Design review of a minibinder against a Bacillaceae DUF1934 protein

The starting design was a 75-residue minibinder that lay against a DUF1934 domain-containing protein from Bacillaceae using two helices and a C-terminal tail. All structures and effects described here came from computational prediction, not measurement, and real binding may differ.

Target sequence: MKTSGTPVKITLDIHINRDGHHEDFEFIVFGHYYKRNATSYYIYDEVWENGKTHTIVKYIDGKVPEIQILRTGTLNMRLFFKENEVMKGSYKTHIGTFKVETSTKDLEYDWDEQMKQGKMNINYHFFIEQIEVGTYQLQFTFKEEKGL

Starting binder: DKFRERLREVFRKFIAAPRLPYMTVESDGGRFRIRFKNRSGDIKTIDIEAENDEEAELVEEFLEELKDLFRYPAQ

The two are predicted to dock like this:
């Protein structure tokens, strides 16, 4: 059950290269983890001055693993990742829905069930309407939040 | 509608330019002038005319979404 998931601390480090300039961001959120069949889910909210974004991160295990990052609320974006593949997604705005693409170069995921810790790493090129916006490295660290 | 399509065209021109860390907006009587400055100093200027309050509100929402785009996935 999603509501009975494990409380987790999620640290996300983001490294972005746009037009030769690098930007780094880090944020920490608290959410929930659960696994159903071959799919692992991390669910968290981000609260900003002008609203709230609900995020679901899925890792779908299989012959070719897939990661999905699904955001709704203040930011509405659906991104899909498979190593060495270009995948289509969407970016919904007040002026319309734009096609986005992710060209994933590296995709790693590990969850240690005994230690209740995990890591996820995604390196990709990000495109909006077939125009390259930049290269992104997302580094998640997940840790069971005891006492919740 | 035609105004939303105009804004979508502006969006495509914006993302096709060199990545721009800075945006300034000037407004006067429903006219919006959007200036983008990249790290090499280039400037791109886009003019948008809103004929009523509904269109002006849409421009403001659009500009907020542009600012958020370059902070993905963080807000």

The binder's helices met at the target loop carrying H94 and I95. From the first helix, F11, I15 and A16 covered a hydrophobic patch formed by the target's Y91, F98, I128 and I131. The tail, Y72 to Q75, reached the target strands bearing I14, W48 and L75. All substitutions were made in the binder, each variant being built on the baseline, the best design up to that point.

The first variant was R12→N/L58→R. R12 had formed a salt bridge with target E129, and L58 had rested against target H94 and I95. Placed in the baseline, the pair shifted predicted binding very unfavorably, and no reliable pose emerged. Losing an ion pair or putting a charge beside a hydrophobic side chain could each have been responsible.

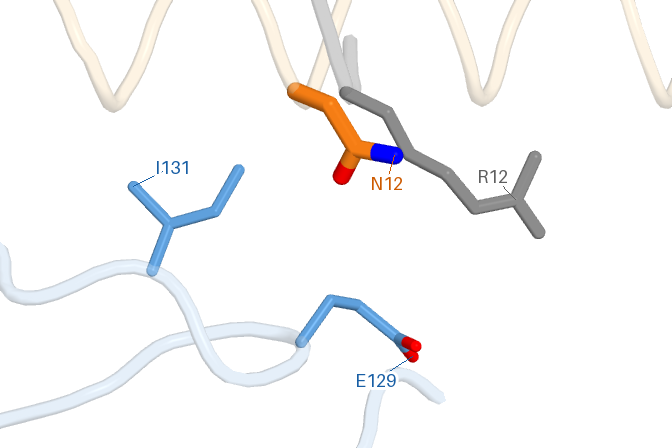
R12→N near target E129 and I131, with the old side chain in gray, the new one in orange and target residues in blue. Only one of the repeated predictions is pictured each time, with dashes for its possible hydrogen bonds; a bond that most other predictions lack is treated as absent in the text.

E65→Y replaced a second-helix glutamate that touched target T93 and hydrogen-bonded to both the backbone and side chain of target H94. The variant's predicted affinity sank far below the baseline. The binder could not be placed with confidence, which suggested that a bulky ring could not stand in for the carboxylate against this loop.

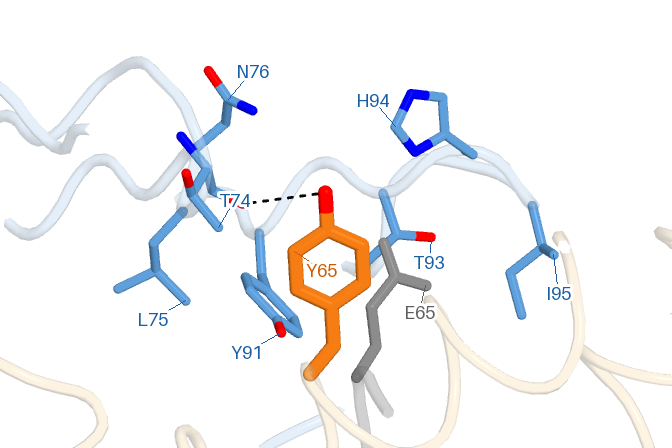
E65→Y among target residues including Y91, T93, H94 and I95.

P21→R/P73→Q exchanged two loop prolines. P21 had no consistent partner, while P73 lay against target I14. Once these were introduced, the design became a tighter binder in the prediction and took over as the baseline. The pose shifted, with R21 forming a salt bridge to target E23 and Q73 a hydrogen bond to target Y136. Binder E64 and R71 also reached target N50 and W48, respectively. The new polar pairs or a freer backbone may have helped, but neither substitution was tested alone.

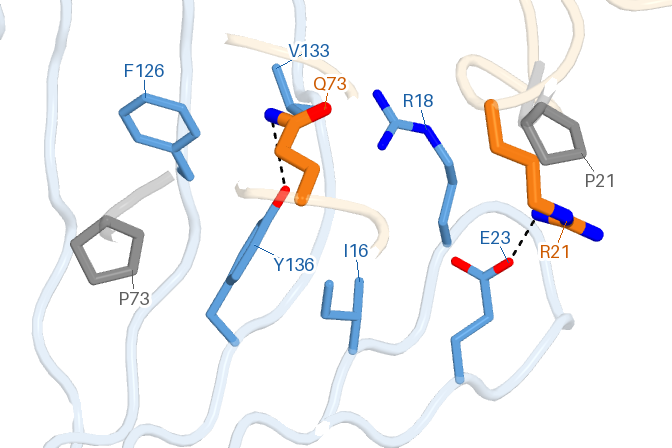
P21→R/P73→Q near target R18, E23 and Y136, with the old binder overlaid on the new pose.

E61→R/D68→E altered the second helix, where E61 leaned on target H94, and D68 hydrogen-bonded to target N50 and touched target T74. The pair left computed binding about where it was and was not kept. R61 still met H94, and E68 retained the bond to N50, though not the T74 contact. Tolerance of a charge reversal suggested that position 61 did not depend on being acidic.

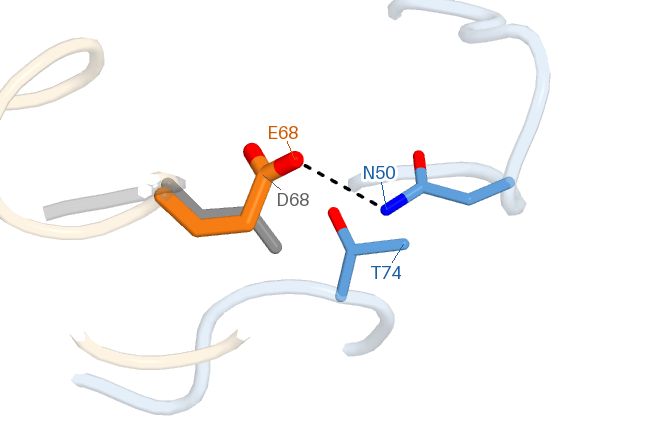
D68→E beside target N50 and T74.

In F11→L/Q75→V, the original phenylalanine sat among target Y91, F98 and I128, and the glutamine against target F25, F27 and W48. Affinity was predicted to fall well below the baseline, with no dependable pose to inspect. Leucine may have underfilled the hydrophobic patch, although the short, branched valine could also have unsettled the tail.

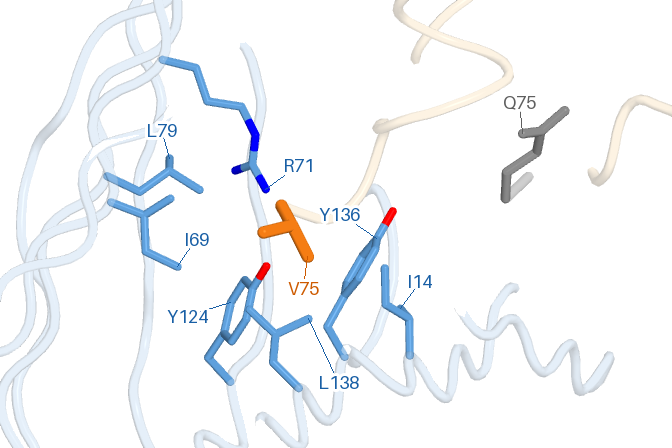
Q75→V laid onto the earlier design's pose, near target I14, Y124, Y136 and L138.

R12→Y/Q73→P changed an arginine that by then only grazed target E129 and I131, together with the glutamine bonded to target Y136. With both in place, the design was modelled as a weaker binder. Y12 lay on target F98 and E129, and P73 on target F25. The Y136 bond disappeared, as did the bridge from R21 to target E23 and the hold of R8 on target I95. The new packing apparently did not repay those losses.

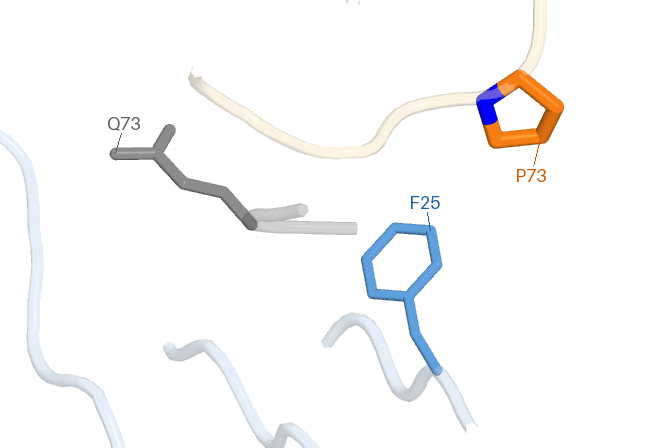
Q73→P beside target F25, with the old binder overlaid on the new pose.

E65→D shortened by one methylene the acidic side chain facing target T93 and H94. It shifted predicted binding favorably and was carried forward. D65 made the same contacts, including the hydrogen bonds to target H94 and Y91, so these did not explain the gain. A less flexible carboxylate may have held the same bonds at a lower entropic cost, a reading compatible with tyrosine's poor showing here.

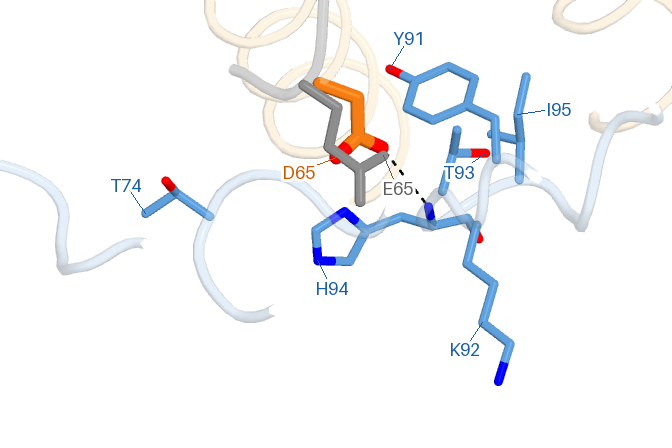
E65→D alongside target Y91, T93 and H94.

R4→P/L7→F lay early in the first helix, where R4 hydrogen-bonded to the backbone of target H94 and L7 touched target I95. The variant's expected affinity dropped far beneath the baseline, and its placement was uncertain. Proline could not have donated that hydrogen bond and may have distorted the helix, while phenylalanine may have crowded I95.

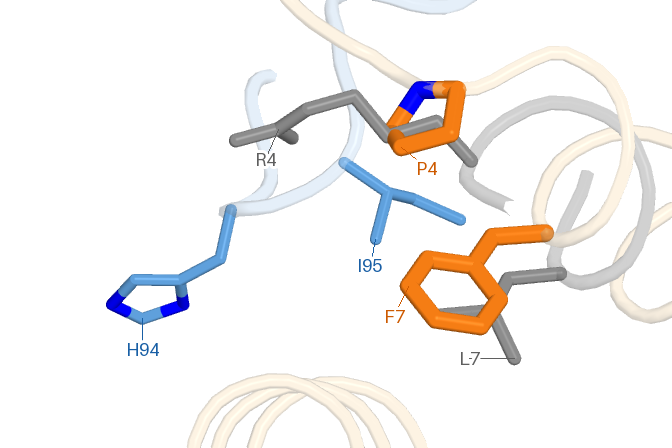
R4→P/L7→F laid onto the earlier design's pose, beside target H94 and I95.

Y72→H replaced a tail tyrosine that hydrogen-bonded to target W48 and T53 and rested on target R71 and L75. The binder became neither tighter nor weaker in the prediction, and tyrosine stayed. Histidine kept the T53 bond and the L75 contact, so a smaller polar ring seemed able to do the essential work.

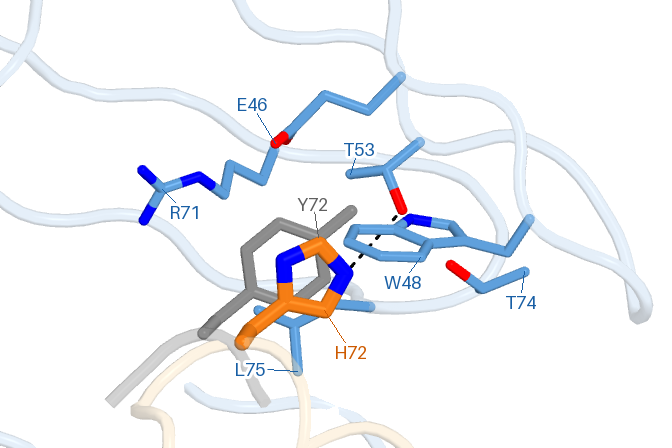
Y72→H among target W48, T53, R71 and L75.

E61→G removed a side chain that lay against target H94. In the baseline it left modelled binding essentially unchanged and was not adopted. G61 made a backbone hydrogen bond to H94, while binder R4 gained contact with target I95 and binder R71 bonded to target N50. Together with the arginine tried earlier, this implied that the side chain at 61 contributed little.

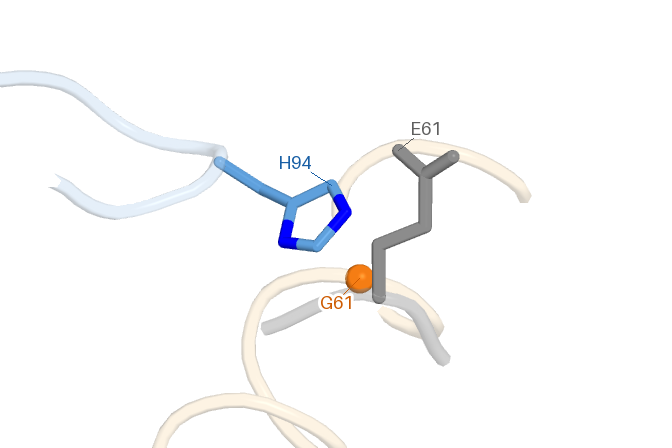
E61→G next to target H94.

R4→F/R71→Q exchanged two binder arginines, the first bonded to the backbone of target H94 and the second lying on target W48. Predicted affinity fell below the baseline. F4 touched target I95 without the hydrogen bond, and Q71 only brushed target W48, E49 and N50. Binder R8 traded its bond to the I95 backbone for a salt bridge with target E129. A looser grip on the loop backbone or on W48 could have accounted for the decline.

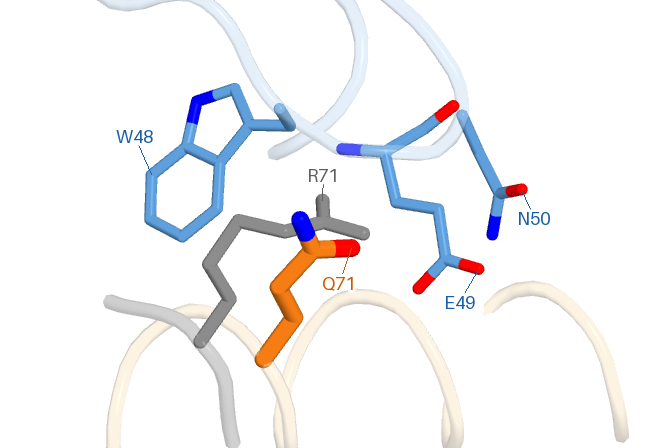
R71→Q near target W48, E49 and N50.

F62→Y/E64→T involved a phenylalanine resting on target I95 and a glutamate hydrogen-bonded to target N50. Once the pair was introduced, the design was computed to be a much weaker binder, without a trustworthy pose. The added hydroxyl may have been poorly accommodated in a nonpolar setting, or the beta-branched threonine may have weakened the helix.

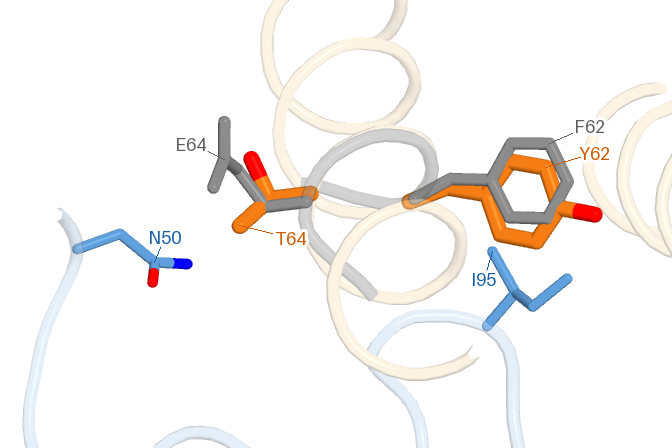
F62→Y/E64→T with target N50 and I95.

Q75→R changed the terminal residue, then in only light contact with target F25, F27 and W48. Predicted binding stayed about where it was, so glutamine was retained. R75 lay against target I14, F27 and W48 and formed a salt bridge with target E46. The cost of stripping water from the charges may have cancelled these gains.

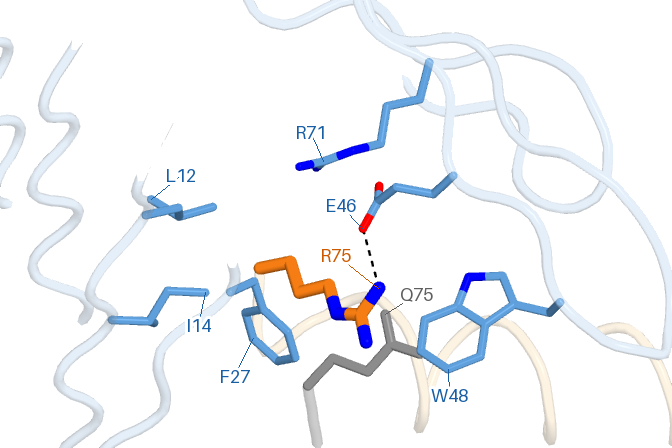
Q75→R near target I14, F27, E46 and W48, with the old binder overlaid on the new pose.

P18→N/A74→Y replaced a first-helix proline touching target D19 and a tail alanine that scarcely reached target F25. The variant's predicted affinity rose above the baseline, and both substitutions were kept. N18 had no lasting target contact, whereas Y74 settled among target L12, I14, F27, R71 and L138 and hydrogen-bonded to target Y44. A ring with a polar tip suited this largely hydrophobic site and offered a plausible explanation, though its effect was not separated from that of removing the proline.

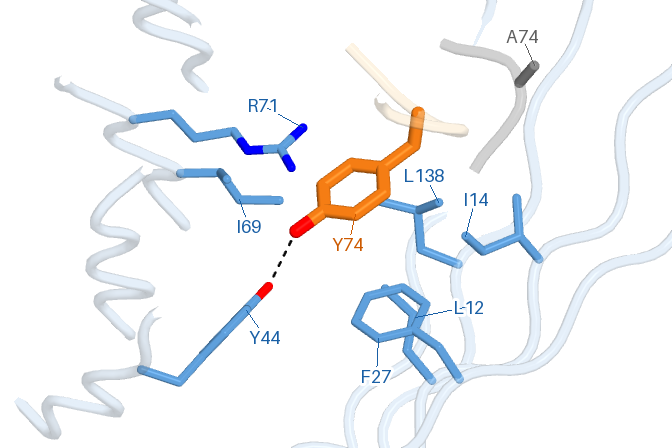
A74→Y among target L12, I14, F27, Y44 and L138, with the old binder overlaid on the new pose.

L69→F enlarged a second-helix residue that sat against target Y91. With it, the design became a far weaker binder in the prediction. F69 reached target M77 and I128 as well as Y91, but binder R39 lost its salt bridge to target D19, and R12 moved its packing from target E129 to I131. The ring may have fitted only by disturbing the surrounding interface.

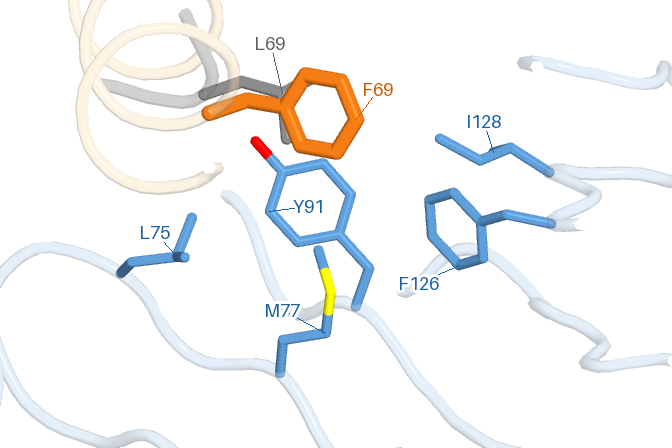
L69→F among target M77, Y91, F126 and I128.

R19→K/L69→V shortened that same leucine and replaced a loop arginine that contacted target R18 and formed a salt bridge with target D19. The pair shifted computed binding sharply for the worse. K19 hardly reached D19. V69 still touched target Y91, but binder D68 lost contact with target T74, and Y72 its packing against target E46 and T53. Lysine may have been a poor stand-in for the guanidinium group, and position 69 may have needed leucine's particular shape.

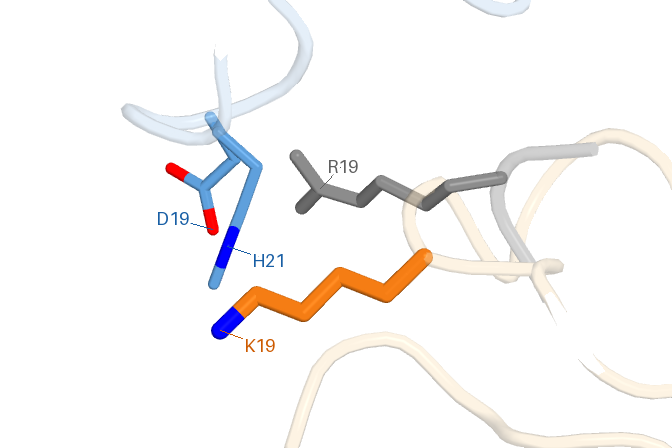
R19→K near target D19 and H21, with the old binder overlaid on the new pose.

The best design overall carried P18→N/P21→R/E65→D/P73→Q/A74→Y. It was predicted to bind far better than the start, with a confidently modelled interface.

Final binder: DKFRERLREVFRKFIAANRLRYMTVESDGGRFRIRFKNRSGDIKTIDIEAENDEEAELVEEFLEDLKDLFRYQYQ

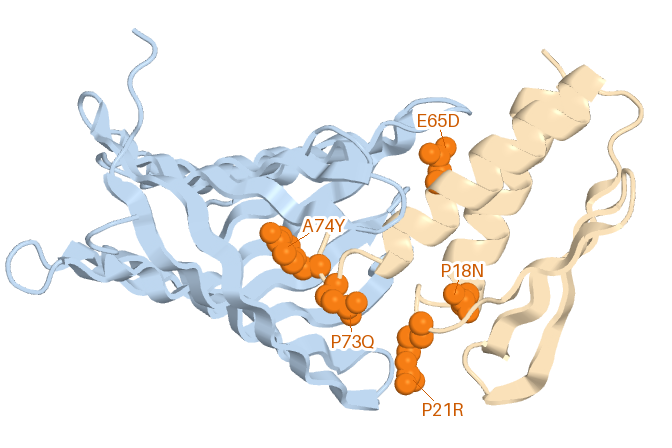
The whole final complex, with the target in pale blue, the binder in pale orange and side chains that differ from the start as orange spheres.

The predictions favored a binder that held the target's H94–I95 loop with both hydrogen bonds and nonpolar packing. Binder R4 and R8 bonded to its backbone, while L7, L58 and F62 surrounded I95. Position 65 did best with a short carboxylate, the only gain traced to a single substitution. Nearby, binder F11, I15 and L69 covered the hydrophobic surface around target Y91 and I128.

They also favored designs with arginines at binder positions 19 and 21, facing target D19 and E23, and a tail with a polar ring at 72, glutamine at 73 and tyrosine at 74 reaching target Y44. Most of that evidence came from paired substitutions. Binder position 61 was permissive, and 75 accepted arginine without benefit.

The clearest things to avoid were aromatic rings at binder positions 65 and 69. The paired variants also argued against replacing R4 or R19, shrinking F11, or adding polarity at 58 and 62. Additional contacts alone did not ensure better predicted binding, especially when established ones were lost in exchange.